The target was the stress-response A/B barrel domain-containing protein.

Target sequence: MTVKHIAFAKFKPTLDSDSKKETFERLKGLIETIHLVEGYTLGPPLKHPLARNQGWDIALLADFQDLETYNEYRQHETHLQMMKLLQGVTEDVLSYQIEVSPAPSKC

Starting nanobody binder, numbered sequentially along the chain: QVQLVESGGALVQPGGSLRLSCAASGFTDDIPFMRWYRQAPGKEREWVAGMFVVDGYTSYEDSVKGRFTISRDDARNTVYLQMNSLKPEDTAVYYCNVYADRSYWGQGTQVTVSS

Co-folded model of the target and the binder:
Amino acid sequence: MTVKHIAFAKFKPTLDSDSKKETFERLKGLIETIHLVEGYTLGPPLKHPLARNQGWDIALLADFQDLETYNEYRQHETHLQMMKLLQGVTEDVLSYQIEVSPAPSKC
Amino acid sequence: QVQLVESGGALVQPGGSLRLSCAASGFTDDIPFMRWYRQAPGKEREWVAGMFVVDGYTSYEDSVKGRFTISRDDARNTVYLQMNSLKPEDTAVYYCNVYADRSYWGQGTQVTVSS
């Protein structure tokens, strides 16, 4: 069973655009050093008139090999550093995890 | 109340160095960001360098990478900008910026790089 971690964050309303860009670059740099992460997507909301972002500014999707690996990630010092960084610049964070069955083997 | 006081701006020849200082006082909350911006005549203010105080991570605008260094004196709540290999295009008013509960700005210090 693999784990998909899904997180959203909303910047503080007083945060300027340069600080938002800087935050994205730092988060990307940090997560790339965490070998527990199989793959990730990090980005701002889709820029489209019909997109329904509901005020969220950051989305992270991260893949883990299993639940134990995800639990190690949660306690990883670099992940804690990412959380401290976000605490200073965001007003809200939402996270959600799902367990995913491995892709079927060919018969 | 909250004050940011920049100092160190001067006239310097191309290739020279300067160290700017920004003394921050009156803050009661933790400061997550300390930054330098600059504004050249007739241009909009642009970000130059920043520091995430929580871990000391620094970042720089591409045109100043390798030449400018942002640093902090934890004991004095003072942020510095060491500027090396200065070029005429670095001529600007340099502003200290601190984000805490909102952005705070200093009054600026003039840096002029000219022969």

All structures and binding outcomes here were computed predictions, and none was measured.

Trial 1 made the replacements Asp55Glu and Tyr57Met in the binder's CDR2. This form was predicted to grip the target less tightly than the start, which remained the working design. Asp55 had formed a salt bridge with target Arg26, and Tyr57 had lain against the same arginine. The variant could not be placed reliably, but a longer acid and the loss of the ring may have unsettled that arrangement.

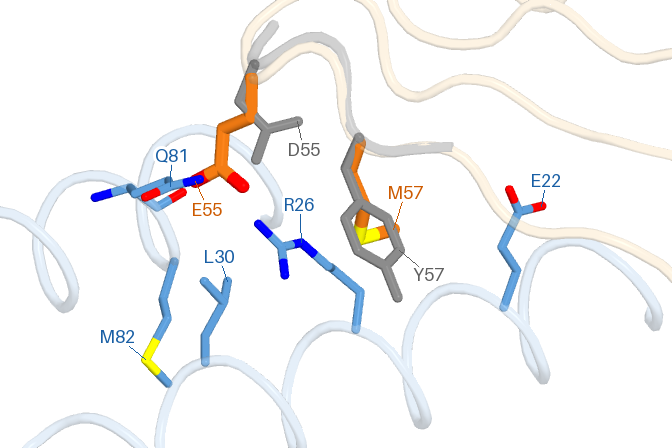
Asp55Glu and Tyr57Met overlaid on the earlier pose near target Arg26 and Gln81, with old side chains gray, new ones orange and target residues blue. These views use one predicted model apiece and draw its polar contacts as dashes; the text goes by what most predictions agree on, which may be fewer bonds.

Trial 2 combined Arg35Gly in CDR1 with Asp101Gly in CDR3. The binder showed a loss in predicted affinity relative to the working design. Arg35 had paired with target Asp16 and hydrogen-bonded to target Ser19, while Asp101 had made a backbone hydrogen bond to target Thr14. No dependable pose emerged. Glycine could not supply arginine's charge, and it may also have loosened CDR3.

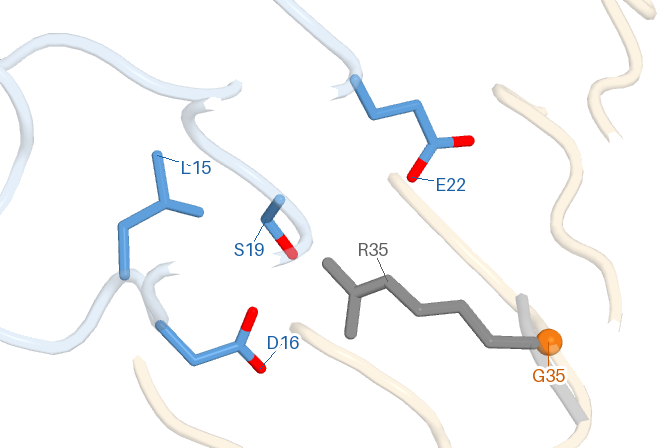
Arg35Gly overlaid on the earlier pose near target Asp16 and Ser19.

Trial 3 introduced Tyr99Trp and Ser103Asn in CDR3. Predicted binding rose, and this became the working design. Tyr99 had touched target Thr14 and Leu15, hydrogen-bonding to the former. The larger tryptophan bonded to the Thr14 backbone and also reached target Lys12 and Val89. Asn103 hydrogen-bonded to target Asp16, which serine had only grazed. Elsewhere, binder Pro32 met target Val89 and binder Arg102 left Thr14. Either replacement could have supplied the gain.

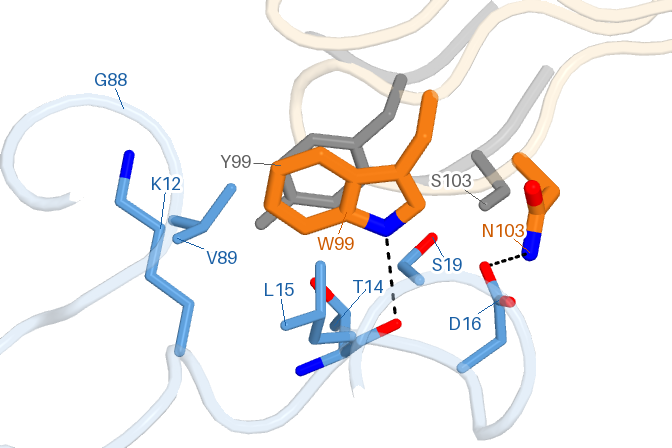
Tyr99Trp and Ser103Asn with target Lys12, Thr14, Leu15, Asp16 and Val89.

Trial 4 paired Phe33Met in CDR1 with the reversion Trp99Tyr. This form was modelled to grip more tightly, and both replacements were carried forward. Phe33 had rested on target Ser19 and Val89, whereas methionine lay along Ser19 and Glu22. Tyr99 recovered its original contacts, binder Arg102 returned to target Thr14, binder Tyr37 met target Asp18, and binder Pro32 lost Val89. Flexible methionine may have suited this polar stretch of helix better than a rigid ring, though its effect was not isolated.

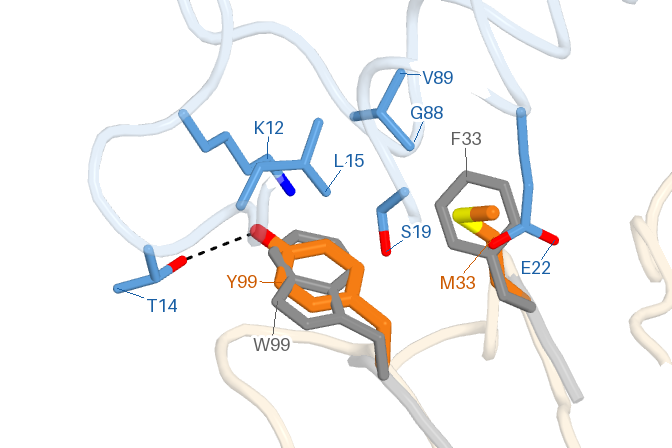
Phe33Met and Trp99Tyr with target Thr14, Leu15, Ser19 and Glu22.

Trial 5 tested Met33Pro with Val54Ile in CDR2. The binder showed a large loss in computed affinity. Met33 had contacted target Ser19 and Glu22, and Val54 had sat against target Lys84 and Leu85 on another helix. The new contacts were uncertain. Proline may have distorted the backbone, or isoleucine may have crowded that helix.

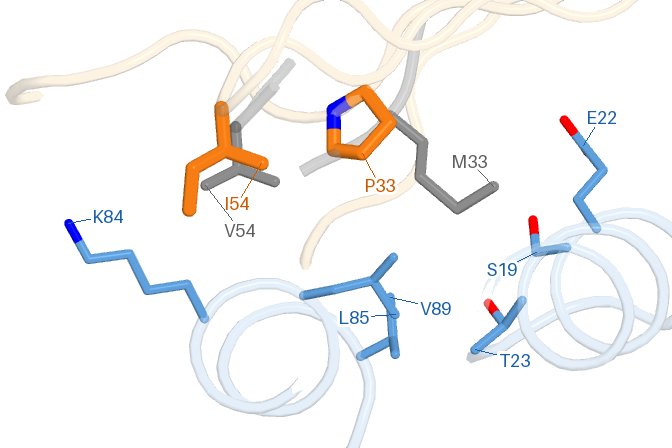
Met33Pro and Val54Ile overlaid on the earlier pose near target Ser19, Glu22, Lys84 and Leu85.

Trial 6 made Pro32Val in CDR1 and Tyr57His in CDR2. Modelled binding rose, and the working design took on both. Valine rested on target Gly88, as proline had. Histidine kept a ring against target Arg26 and added a hydrogen bond, which an unprotonated ring nitrogen can accept from arginine. That bond was a plausible source of the gain, although freeing the backbone from proline could also have helped.

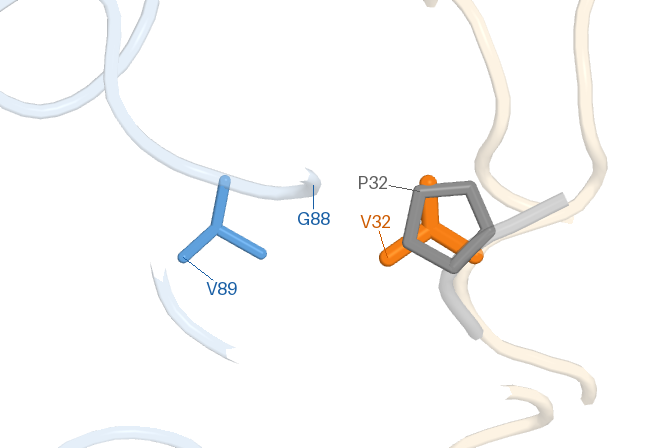
Pro32Val with target Gly88 and Val89.

Trial 7 brought Tyr99Ser and Arg102Leu into CDR3. This form was predicted to grip far less tightly. Both original residues had leaned on the target loop at Thr14, with Tyr99 also covering target Leu15. The variant had no trustworthy placement. Serine retained a hydroxyl but was probably too short to stand in for tyrosine, and leucine may have fitted the polar threonine poorly.

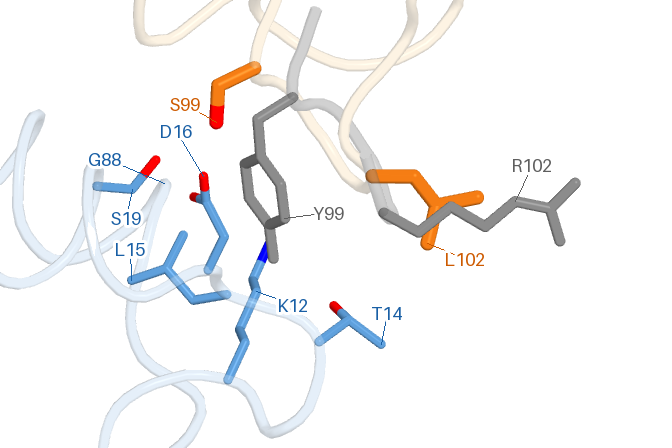
Tyr99Ser and Arg102Leu with target Thr14, Leu15 and Asp16.

Trial 8 combined Gly50Ala in CDR2 with Tyr99Arg. The binder showed a large loss in predicted affinity. Gly50 had only brushed target Glu22, whereas Tyr99 had held target Thr14 and Leu15. No reliable complex was obtained. Arginine removed the aromatic surface and may have brought positive charge too near target Lys12, though alanine's share remained unknown.

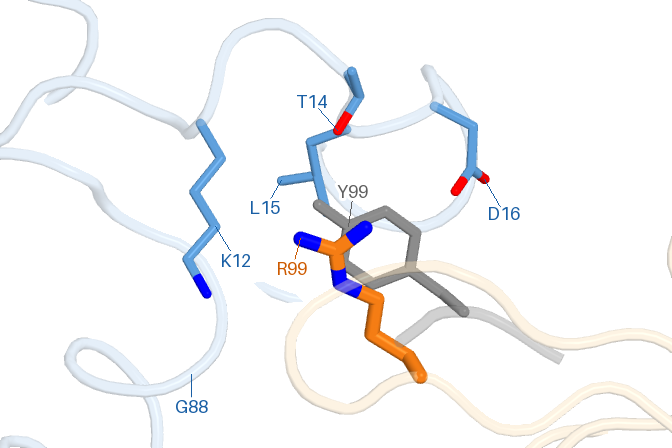
Tyr99Arg with target Lys12, Thr14 and Leu15.

Trial 9 tested Arg35Leu with Phe52Leu in CDR2. Computed binding dropped sharply. In the working design, Arg35 bridged target Asp16 and Glu22, and Phe52 spanned two helices through target Glu22, Thr23, Arg26 and Leu85. The variant's pose was unresolved, but leucine could form no salt bridges at position 35 and probably covered less surface at 52.

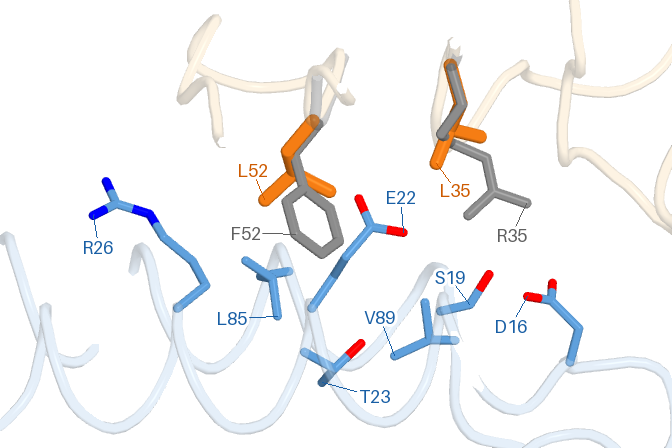
Arg35Leu and Phe52Leu overlaid on the earlier pose near target Asp16, Glu22, Arg26 and Leu85.

Trial 10 introduced Asp55Phe and Tyr99Gln. This form was expected to hold the target far less tightly. Asp55 had paired with target Arg26 and hydrogen-bonded to target Gln81, roles that a phenyl ring cannot fill. Glutamine lacked the flat face that Tyr99 had offered target Leu15. Either loss could have mattered, though the new contacts could not be established.

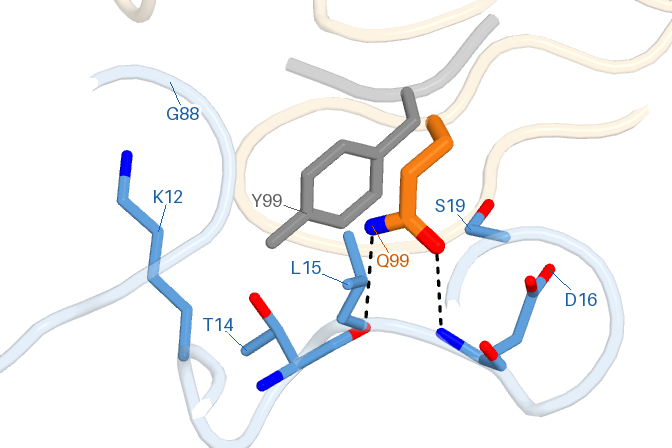
Tyr99Gln with target Thr14 and Leu15.

Trial 11 made Phe52Trp and Asp55Gly. The binder showed a large loss in modelled affinity. Tryptophan kept phenylalanine's partners and added target Val89. Glycine gave up the salt bridge to target Arg26 and scarcely reached target Gln81, while binder Val54 came away from target Leu85. The lost polar bonds may have outweighed the extra packing, or the bulkier ring may itself have displaced the loop.

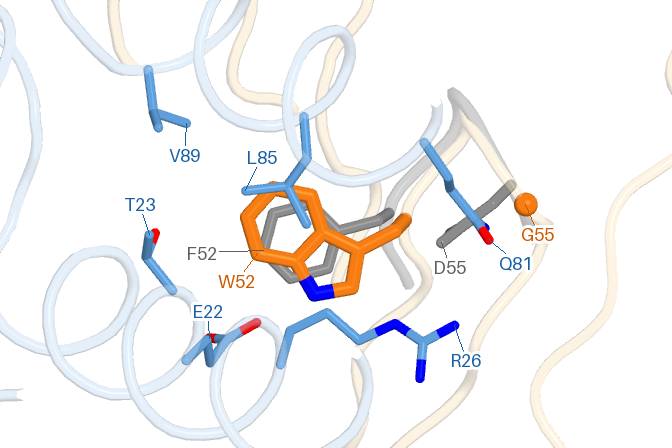
Phe52Trp and Asp55Gly with target Arg26, Gln81, Leu85 and Val89.

Trial 12 paired Arg35Tyr with His57Ile. Predicted binding fell steeply. Arg35 had engaged target Asp16, Ser19 and Glu22, and His57 had bonded to target Arg26. Without a credible pose, the likely explanation was chemical: tyrosine offered no positive charge to the acids, and isoleucine's side chain could accept no hydrogen bond.

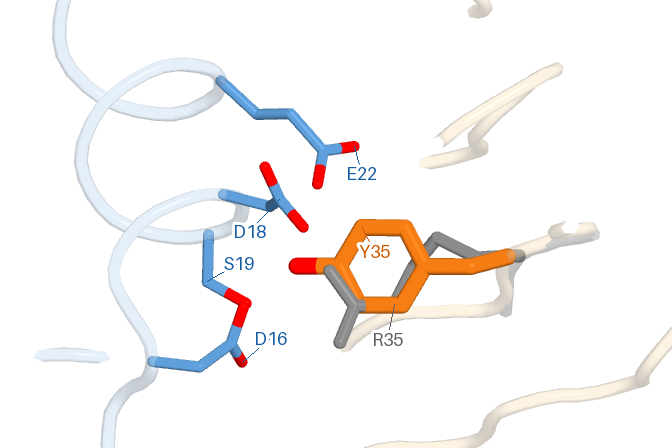
Arg35Tyr overlaid on the earlier pose near target Asp16, Ser19 and Glu22.

Trial 13 tested Gly50Thr and Asn103Tyr. This form was predicted to grip about as tightly as the working design and was not carried forward. Threonine turned a glancing contact with target Glu22 into packing and a hydrogen bond. Tyrosine bonded to target Asp16, as asparagine had, and also to its backbone and target Ser19. Binder Val32 and Val54 gained packing, and binder Asp101 paired with target Lys12. However, binder Arg35 lost its bridge to Asp16, and binder Tyr37 lost hold of target Asp18. The gains and losses apparently cancelled.

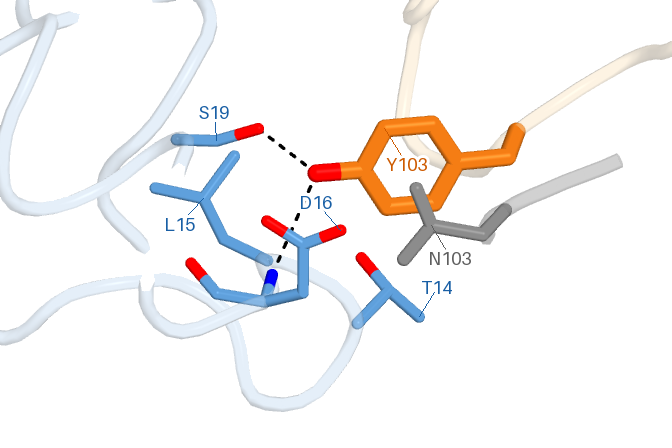
Asn103Tyr with target Asp16 and Ser19.

Trial 14 combined His57Phe and Tyr99Ile. The binder showed a large loss in computed affinity. Phenylalanine still lay against target Arg26 but lacked histidine's hydrogen bond, and isoleucine only skimmed the loop that tyrosine had held. Binder Ser59 gained a hydrogen bond to target Glu22, but binder Arg35 and Asp101 lost theirs to target Ser19 and Thr14, respectively, and binder Phe52 slipped off Arg26. The disturbance thus seemed to spread beyond the replaced positions.

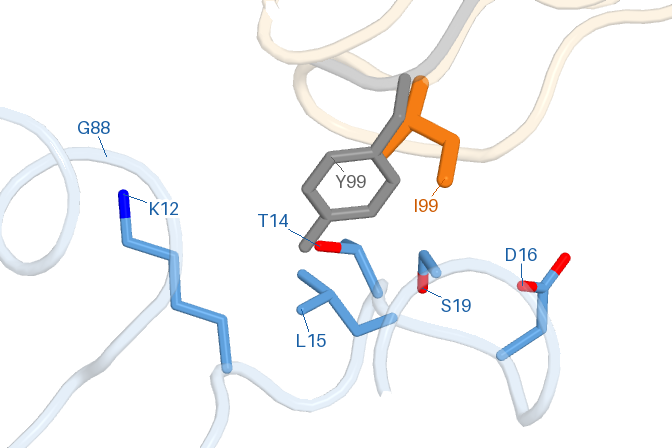
Tyr99Ile with target Thr14, Leu15, Asp16 and Ser19.

Trial 15 introduced Val54Ile and Asp55Gln. Modelled binding dropped sharply. Val54 had fitted against target Lys84 and Leu85, beside the salt bridge from Asp55 to target Arg26. The variant's placement was unreliable. Neutral glutamine could not preserve the charge pair, but isoleucine, also present in trial 5, may have contributed.

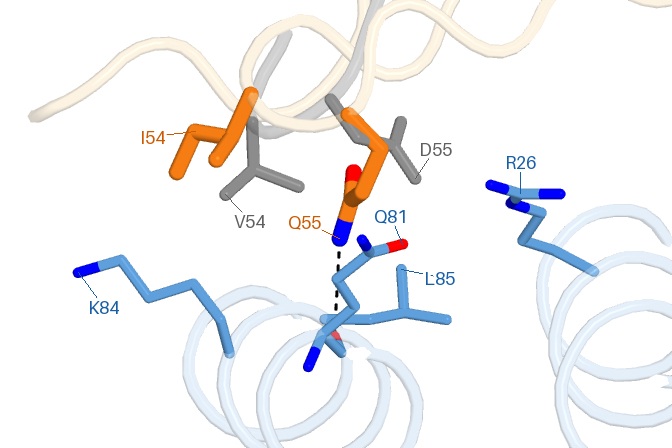
Val54Ile and Asp55Gln with target Arg26, Gln81, Lys84 and Leu85.

Trial 16 made Phe52Asp and Tyr99Asp. This form was predicted to grip far less tightly. The two rings had covered target Leu85 and Leu15, respectively, and no convincing pose emerged without them. Small charged side chains were probably costly to bury there, and may have been repelled by target Glu22 and Asp16.

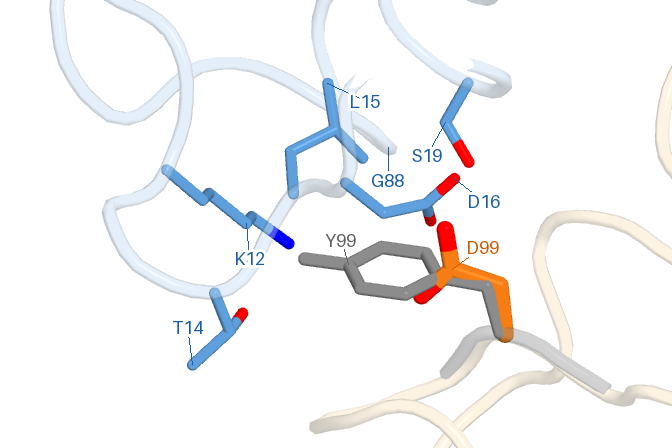
Tyr99Asp overlaid on the earlier pose near target Thr14, Leu15 and Asp16.

The best design overall came from trial 6 and carried Pro32Val, Phe33Met, Tyr57His and Ser103Asn. It was predicted to bind far better than the start, with moderate confidence in its modelled interface.

Final sequence: QVQLVESGGALVQPGGSLRLSCAASGFTDDIVMMRWYRQAPGKEREWVAGMFVVDGHTSYEDSVKGRFTISRDDARNTVYLQMNSLKPEDTAVYYCNVYADRNYWGQGTQVTVSS

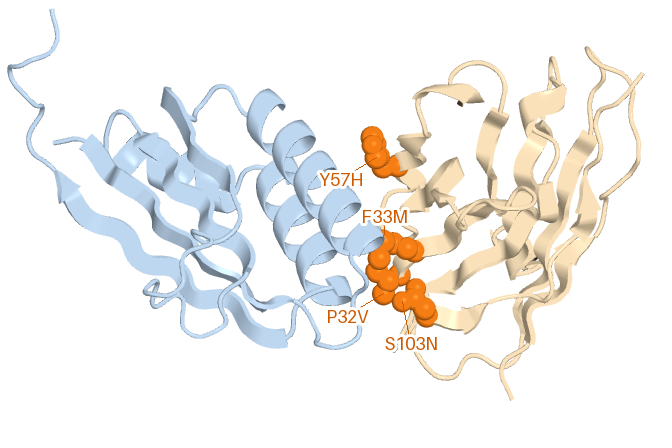
The whole final complex, with the target pale blue, the binder pale orange and side chains that differ from the start as orange spheres.

The predictions favored a binder that matched the target's charges and set rings against its nonpolar patches, although paired replacements left each position's role an inference. On the binder, that meant positive Arg35 between target Asp16 and Glu22, and the short acid Asp55 with the hydrogen-bonding ring of His57 at target Arg26. It also meant Phe52 across the helices and an aromatic residue at 99 against target Thr14 and Leu15, where tyrosine was retained and tryptophan also appeared in an improved design.

Around this core, the favored binder had compact valines at 32 and 54, flexible Met33 at target Ser19, and a hydrogen-bond donor at 103 for target Asp16. Its framework Tyr37 and Trp47 rested on target Asp18, and its Asp101 and Arg102 supported the contact with target Thr14. The predictions argued against removing the charge at 35 or 55, putting non-aromatic residues at 52, 57 or 99, and, more tentatively, using proline at 33 or isoleucine at 54. Added contacts did not reliably improve predicted binding when existing salt bridges were lost alongside them.